# Gripping an acidic, greasy helix: a nanobody against an ArsR family regulator

How does a binder hold a surface that is oily and charged at once? The target is an ArsR family transcriptional regulator from Halobacteria, a member of a family of DNA-binding proteins. The site centres on a helix near the target's C-terminus, where leucines and a phenylalanine alternate with glutamates. Around it lie a tyrosine, several aspartates and a few basic residues. Greasy side chains need cover, acids invite positive partners, and the basic spots can repel those same partners.

The binder is a nanobody, a single antibody domain that makes contact through three loops (CDR1 to CDR3) and part of its framework. Every structure and every binding outcome here is computed, not measured. Each variant is compared with the template, meaning the best design so far. Numbering runs sequentially along each chain.

Target: MPTEIKRDGPENDDAYSDDAPLTHVFGESGKVKILSALLSERDHDLTISDIHKISGVARSTVYENIGELQEMGLVVKTRERGGSQMYQINTDNEIVDHISKVEELAFERLLELER

Starting binder, the first template: QVQLQESGGGLVEAGGSLRLSCLGSGLGDSIKRIGWFRQAPGKEREFVASIRLRSGYTNYADSVKGRFTISRDNAKNTVYLQMSSLKPEDTAVYYCAGLLSRYNRVWGQGTQVTVSS

Predicted starting complex, target first:
Amino acid sequence: MPTEIKRDGPENDDAYSDDAPLTHVFGESGKVKILSALLSERDHDLTISDIHKISGVARSTVYENIGELQEMGLVVKTRERGGSQMYQINTDNEIVDHISKVEELAFERLLELER
Amino acid sequence: QVQLQESGGGLVEAGGSLRLSCLGSGLGDSIKRIGWFRQAPGKEREFVASIRLRSGYTNYADSVKGRFTISRDNAKNTVYLQMSSLKPEDTAVYYCAGLLSRYNRVWGQGTQVTVSS
């Protein structure tokens, strides 16, 4: 397998969620990208700024979507640091467990399809 | 830049064991997960096992569960695939790979595993 050559130019969206496996299943909505970012960092809580950087989703879109993710029990508020609310994927939620499995299978299939 | 290199392949008798290594360079935080894939002559590539580098969480294809173990040594930037109870149908070129971006992936060159009966 040849190693991919990185594209030259302003690749400002090296955010994990822009190429996250879930986006290949469900599309590139802000909610899917935010969830992908939180799954990729499941051992840590994140600020809105962290979510923005990792997901590649504008801060306004993060604000618009985080509440619904909390209502579904997929994301929890953890603590505040320096006036910033922190958020984390809710690993105690069975929906998260199943979404995580979908993400694993999507990762596997994406790499199977590459030549 | 990220590069992956497999090693440890070879010829082994059925029922035997072999350990593959995937050495990464330039990994940093750009790759969060490494997978092993294999391709036998005339067949499509298939997933074998994966590991999340930070947490150590693993996943396996059904065909290798209980026989293969994936692990990592983050200090050495290496992911291992311990293969046991090998069968002739495990014969393939084994590749390690990771996901960099939507359209960019990193793959090793592959290492041949041949299981004789």

## The CDR2 rim and the CDR3 loop

Q: Binder residue Y57 sits in CDR2, where it only grazes target E104. The replacement is Y to K at position 57. Where does this variant stand relative to the template?

A: Far behind it, by prediction. The model finds no dependable placement for K57, so the contacts cannot explain the loss. A lysine near a glutamate looks sensible on charge alone, yet that is not enough here.

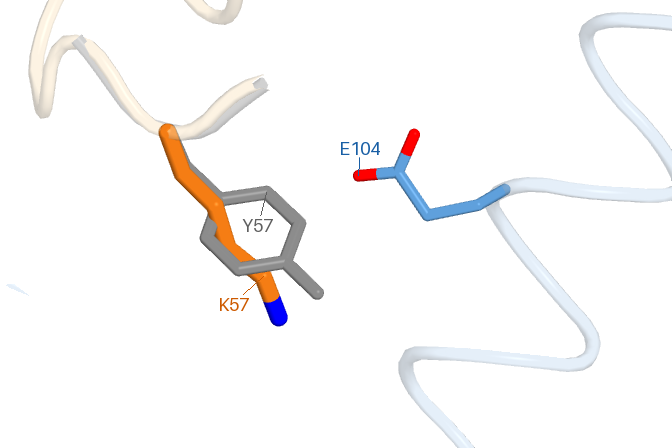
Close-up of Y57K laid onto the earlier design's pose, with the old side chain gray, the new one orange and target residue E104 blue. Here and below, any dashes link polar atoms that lie close in one sampled model; only those that persist from model to model count as bonds in the text.

Q: In CDR3, L99 lies against target F107 and L111, while R102 forms a salt bridge with target E28. Does replacing L with M at position 99 together with R with T at position 102 leave binding intact?

A: No, the predicted binding is far worse. Neither new residue has a reliable modelled position. Threonine cannot keep the charge pairing with E28, which may contribute, but the two replacements are not separated.

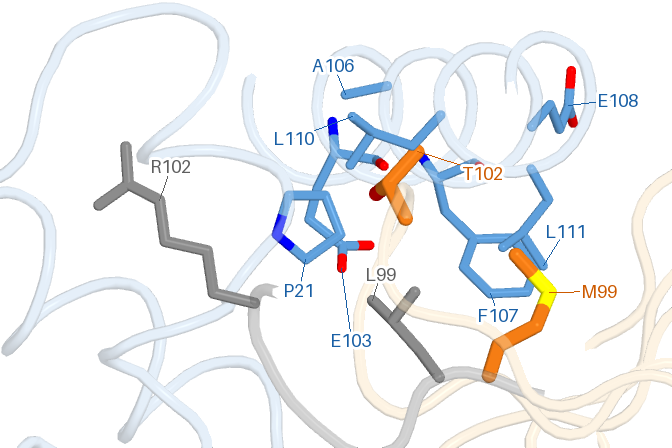
Close-up of L99M and R102T laid onto the earlier design's pose, with target residues P21, E103, A106, F107, E108, L110 and L111.

Q: L99 again covers F107 and L111, and Y103 lightly meets target D19. What is the binding consequence of L to V at position 99 with Y to T at position 103?

A: Reduced binding is predicted. V99 keeps F107 but loses L111, and T103 has no lasting contact with the target. Binder R45 also ends up near target R115, like charge facing like. The smaller side chains probably cover less of the surface, though the pair cannot be split.

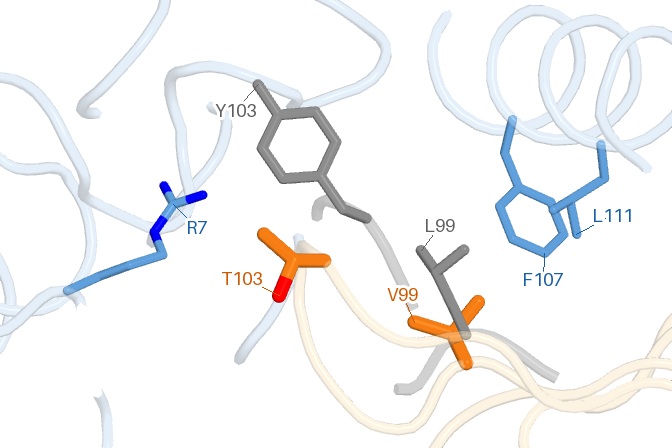
Close-up of L99V and Y103T, with the old binder laid onto the new pose and target residues R7, F107 and L111.

## CDR2 and the two ends of CDR3

Q: R52 in CDR2 pairs with target E103 and E104 but sits close to target R42, another positive charge. N104 in CDR3 has no steady contact. Would R to F at position 52 with N to Q at position 104 strengthen the grip?

A: Yes, the predicted binding is better, and both replacements enter the template. F52 now rests on target Y16 and S40, while Q104 still touches nothing steadily. The pose shifts: K32 reaches Y16, R54 reaches target I54, and S55 hydrogen-bonds to the backbone of S40. R33 gives up its salt bridge with E104. An aromatic ring beside Y16, free of the clash with R42, is a plausible reason, but the pair was tried only together.

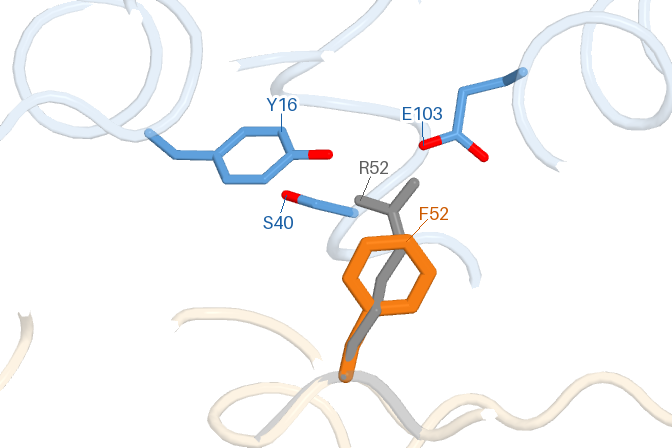
Close-up of R52F, with the old binder laid onto the new pose and target residues Y16, S40 and E103.

Q: In this new pose, R105 hydrogen-bonds to the backbone of target L110 and L113 and lies along L110, L111 and R115. Should I expect R to P at position 105 to leave binding intact, or change it?

A: Change it, for the better, according to the prediction; P105 joins the template. The proline touches L111 and E114, and Y57 loses a hydrogen bond to R42. Hydrogen bonds are given up, so the gain may come from placing an uncharged, nonpolar residue by the leucine and removing a positive charge near R115.

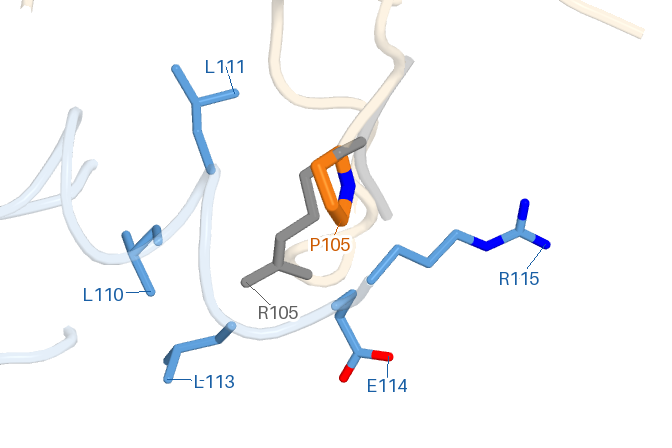
Close-up of R105P, with target residues L110, L111, L113, E114 and R115.

Q: Y103 now sits firmly against target D19. Where does the Y to T variant at position 103 stand relative to the template?

A: About level in predicted binding, so the template is unchanged. T103 turns up against target H24 and L110 instead. Y57 regains its hydrogen bond to R42, while K32 loses one to the backbone of D14. These exchanges may roughly cancel.

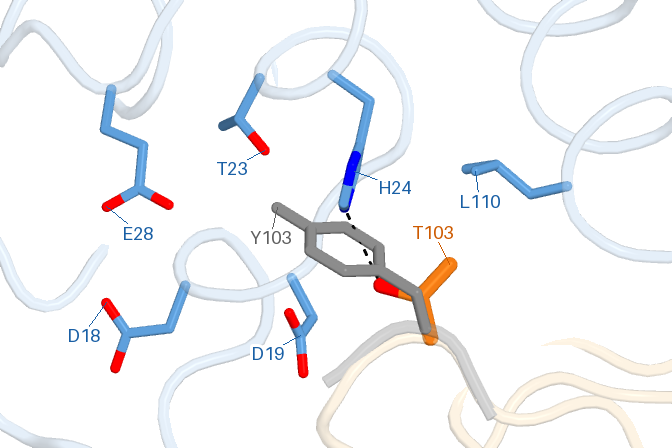
Close-up of Y103T, with target residues D18, D19, T23, H24, E28 and L110.

## CDR1 beside CDR2

Q: K32 in CDR1 hydrogen-bonds to the backbone of target D14 and lies on D14 and Y16. Binder R54 forms a salt bridge with target E41 and covers target I54. Does K to R at position 32 with R to S at position 54 leave binding intact?

A: No, it is predicted to weaken it, and the template stays. R32 keeps only Y16. S54 manages a hydrogen bond to E41 but no longer covers I54, and F52 loses Y16. Swapping a long charged side chain for a short neutral one is a likely cost, although the change at 32 may share the blame.

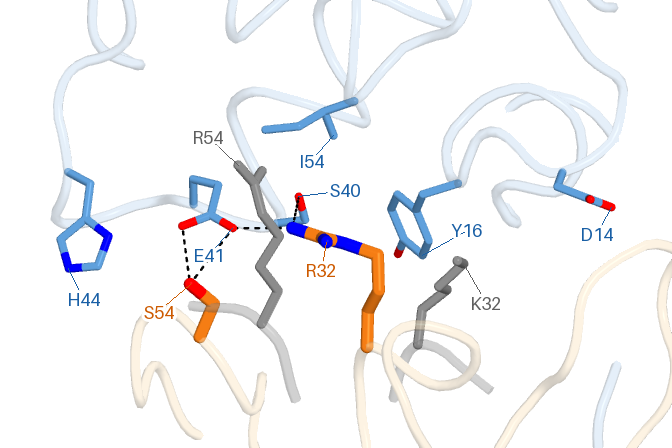
Close-up of K32R and R54S, with target residues D14, Y16, S40, E41, H44 and I54.

Q: G35 lies at the end of CDR1, just brushing target F107. What is the binding consequence of G to Y at position 35?

A: Strongly reduced binding, by prediction; the template is kept. Y35 does gain contact with F107 and L111, but the whole binder adopts a different pose. The likely reason is bulk: a large ring where there had been almost no side chain.

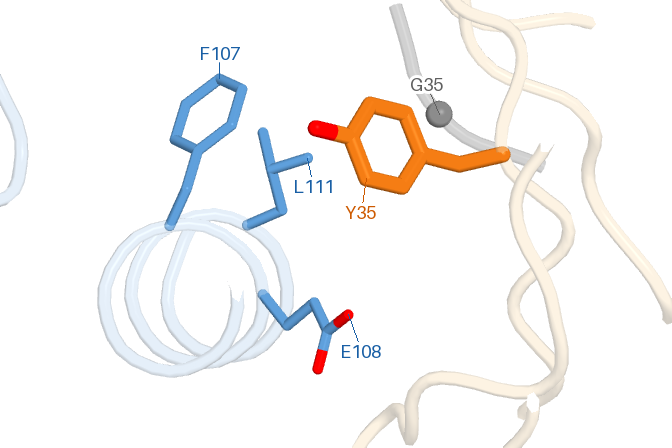
Close-up of G35Y, with target residues F107, E108 and L111.

Q: R54 holds E41 by charge and target I54 by contact. Would R to G at position 54, on its own, strengthen the grip?

A: No, it is predicted to weaken it greatly, so R54 remains. G54 merely brushes target H44. New hydrogen bonds from Y57 to R42 and from Y103 to T23 do not make up for this. Glycine offers neither charge nor reach, which probably accounts for much of the loss.

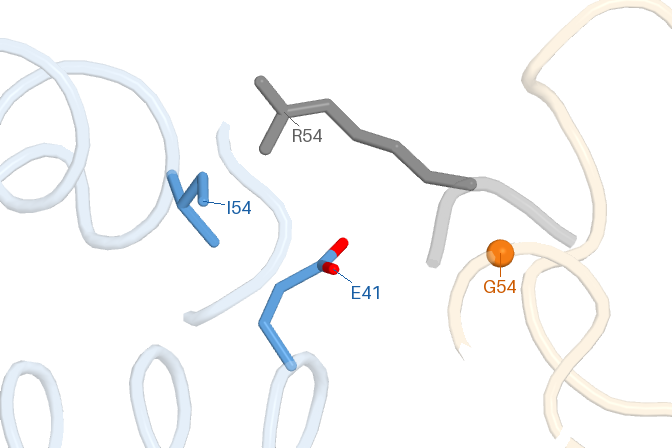
Close-up of R54G, with target residues E41 and I54.

Q: F52 rests on target Y16 and S40. Should I expect F to D at position 52 to leave binding intact, or change it?

A: Change it, much for the worse, in the prediction; F52 stays. The model gives no trustworthy position for D52, so its contacts cannot be read. A small, charged side chain is a poor substitute for an aromatic ring beside Y16, which is a reasonable inference.

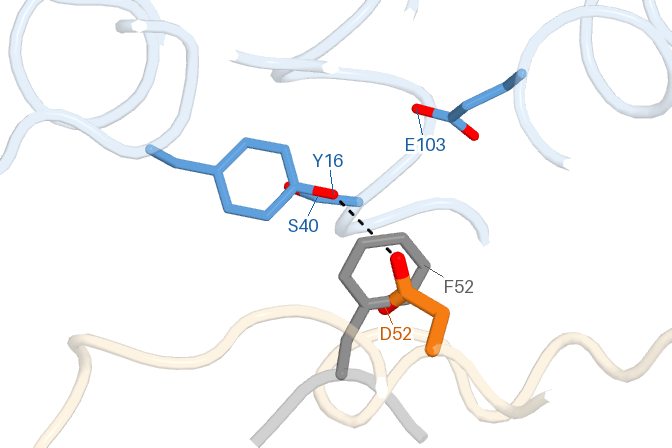
Close-up of F52D, with target residues Y16, S40 and E103.

Q: D29 in CDR1 makes only slight contact with target D14, and R54 keeps its hold on E41 and I54. Where does the variant with D to G at position 29 and R to N at position 54 stand relative to the template?

A: Behind it, by prediction, and nothing carries forward. G29 touches nothing steadily, and N54 just reaches E41. Asparagine is polar but uncharged, so losing the salt bridge probably matters. The share due to position 29 is unknown.

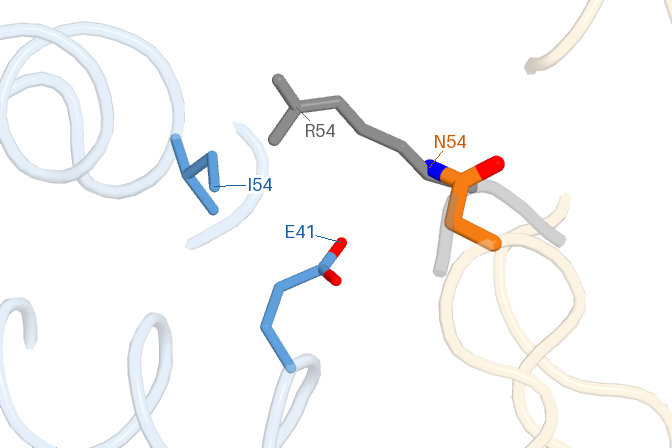
Close-up of R54N, with target residues E41 and I54.

## The CDR3 tip and the centre of CDR2

Q: Y103 lies against D19. Does Y to L at position 103 leave binding intact?

A: Yes, the prediction is essentially untouched, and the template keeps Y103. L103 meets D19 and H24, while K32 loses its hydrogen bond to the backbone of D14. A nonpolar side chain seems acceptable here, with no clear gain.

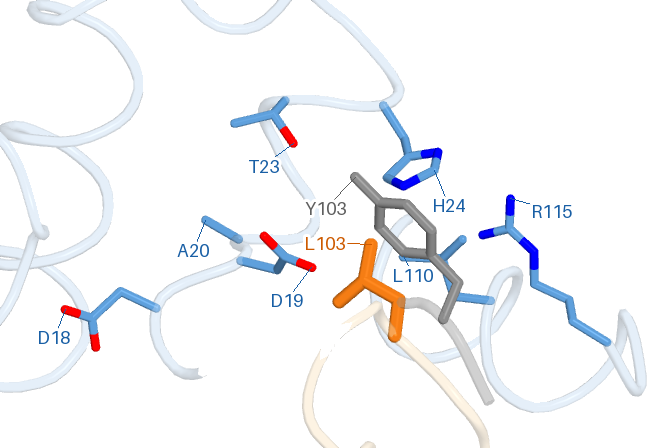
Close-up of Y103L, with target residues D18, D19, A20, T23, H24, L110 and R115.

Q: R102 now meets D19 through a hydrogen bond from its own backbone. What is the binding consequence of R to K at position 102?

A: Predicted binding is about unaltered, and R102 stays. K102 keeps the same backbone hydrogen bond, which does not rely on the side chain. That fits the small effect.

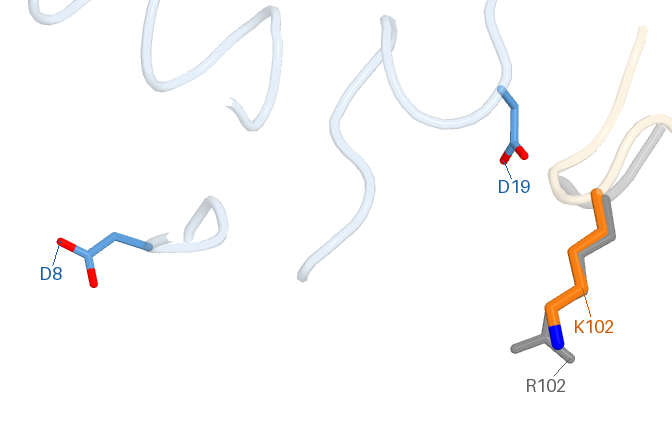
Close-up of R102K, with target residues D8 and D19.

Q: F52 still covers Y16 and S40. Would F to Y at position 52, which adds a single hydroxyl, strengthen the grip?

A: No, it is predicted to weaken it, so the template holds. Y52 keeps both contacts and adds a hydrogen bond to E103, while R33 loses one to Y16. The contacts do not plainly explain the loss; perhaps the more polar ring is less at ease in this spot.

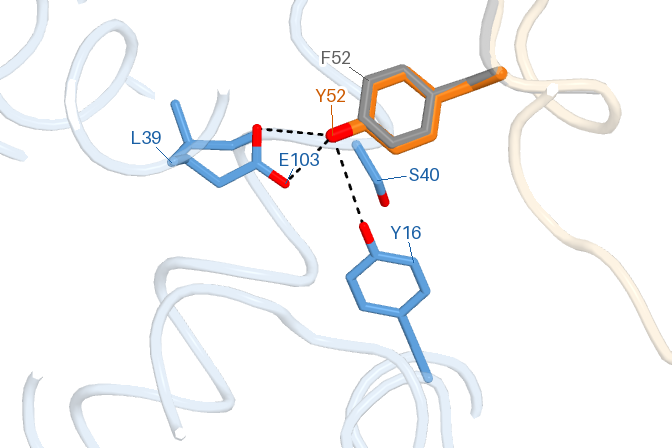
Close-up of F52Y, with target residues Y16, L39, S40 and E103.

Q: R102 has its backbone hydrogen bond to D19. Should I expect R to N at position 102 to leave binding intact, or change it?

A: Leave it about intact, as modelled; the template does not change. N102 loses steady contact altogether, but K32 moves onto D19, and Y103 reaches D18 and the backbone of A20. These neighbours may compensate.

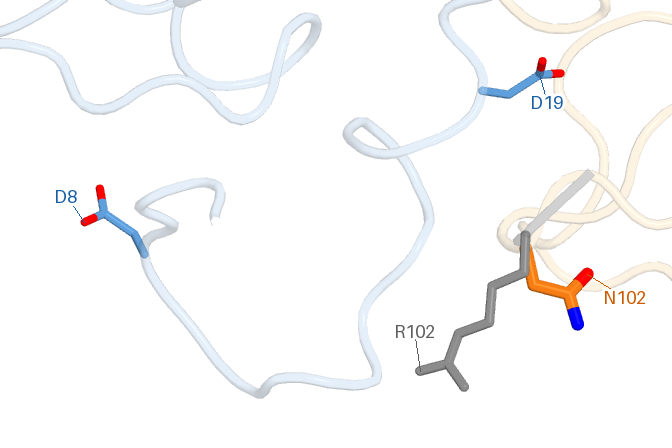
Close-up of R102N, with target residues D8 and D19.

Q: Y103 touches D19. Where does the Y to F variant at position 103, which removes only a hydroxyl, stand relative to the template?

A: Ahead, by prediction, and F103 enters the template. It spreads over D19, A20, H24 and L110, although K32, R33 and F52 each lose a contact. A nonpolar aromatic ring probably suits this mixed patch, covering more of it than threonine or leucine does.

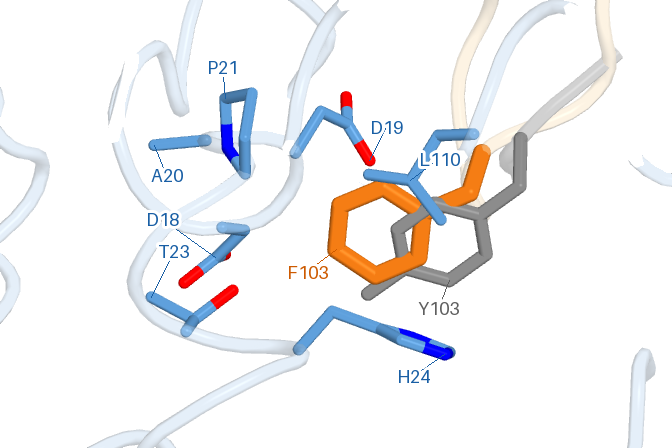
Close-up of Y103F, with target residues D18, D19, A20, P21, T23, H24 and L110.

## Beneath CDR1 and at the base of CDR3

Q: I34 in CDR1 has no steady contact with the target. Does I to V at position 34 leave binding intact?

A: Yes, the predicted binding is about the same, and I34 stays. V34 comes only marginally near F107. F52 regains Y16, while F103 loses A20. A slight trim away from the contact surface would be expected to matter little.

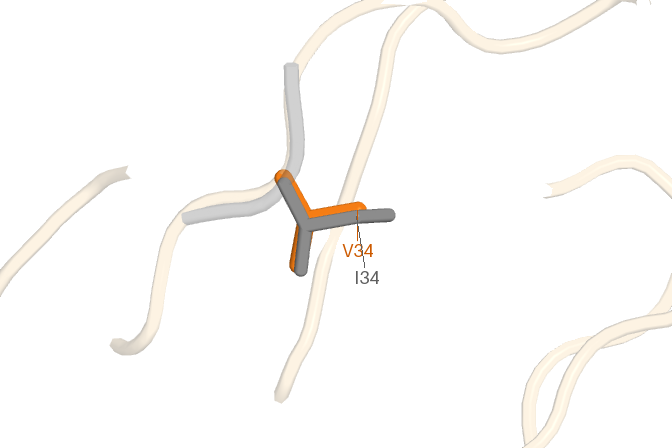
Close-up of I34V, with no target residue close enough to be drawn.

Q: P105 rests on target L111 and R115. What is the binding consequence of P to L at position 105?

A: Far weaker binding is predicted, so P105 is retained. L105 still touches L111, and also E114, but the pose shifts. R45 swaps its salt bridge with E112 for an uneasy place near R115, and L99 loses L110. Nonpolar character alone evidently does not suffice; leucine's different shape may disturb the fit.

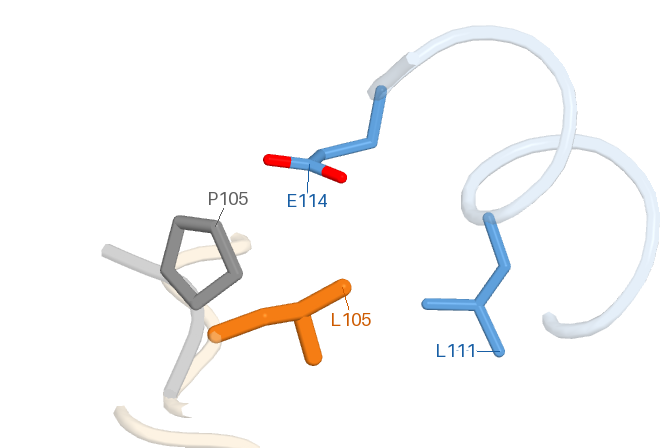
Close-up of P105L, with the old binder laid onto the new pose and target residues L111 and E114.

The overall best is therefore the template carrying F52, F103, Q104 and P105, predicted to bind far better than the starting design.

Final binder: QVQLQESGGGLVEAGGSLRLSCLGSGLGDSIKRIGWFRQAPGKEREFVASIFLRSGYTNYADSVKGRFTISRDNAKNTVYLQMSSLKPEDTAVYYCAGLLSRFQPVWGQGTQVTVSS

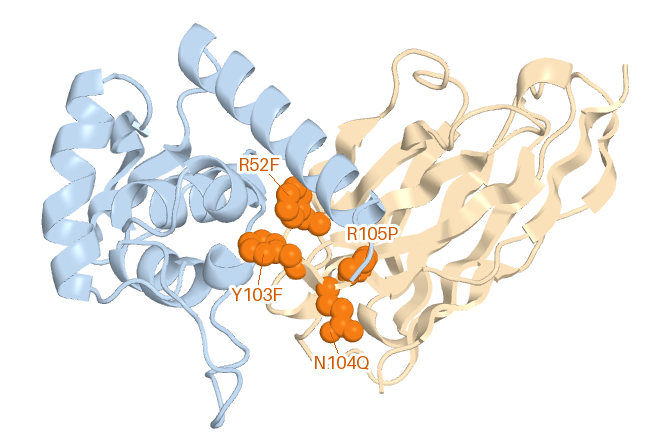
The whole final complex, with the target pale blue, the binder pale orange and the side chains that differ from the start as orange spheres.

## What this target wants from a binder

Q: Which positions carry the interface, and what does each need?

A: The predictions favor a nonpolar aromatic at 52, beside Y16 and S40: aspartate and even tyrosine fare worse than phenylalanine there. They favor arginine at 54, where it pairs with E41 and covers target I54. Glycine alone costs much, and serine and asparagine also lose, though each came with a second change. At 103, phenylalanine is preferred, with tyrosine, threonine and leucine close to one another behind it. At 105, proline outranks both arginine and leucine.

L99 covers F107, L110 and L111 in the final model. Both variants that shrink or reshape it lose, but always with a partner, so its own weight is uncertain. R33 and R45 answer the acids E103 and E112 and were never varied.

Q: What is best avoided?

A: The predictions advise against bulk at 35 and against lysine at 57. They also warn against judging a replacement by its own contacts, since several losing variants gain some. Positions 34 and 102 look tolerant of the changes tried in the later templates, so they offer some freedom.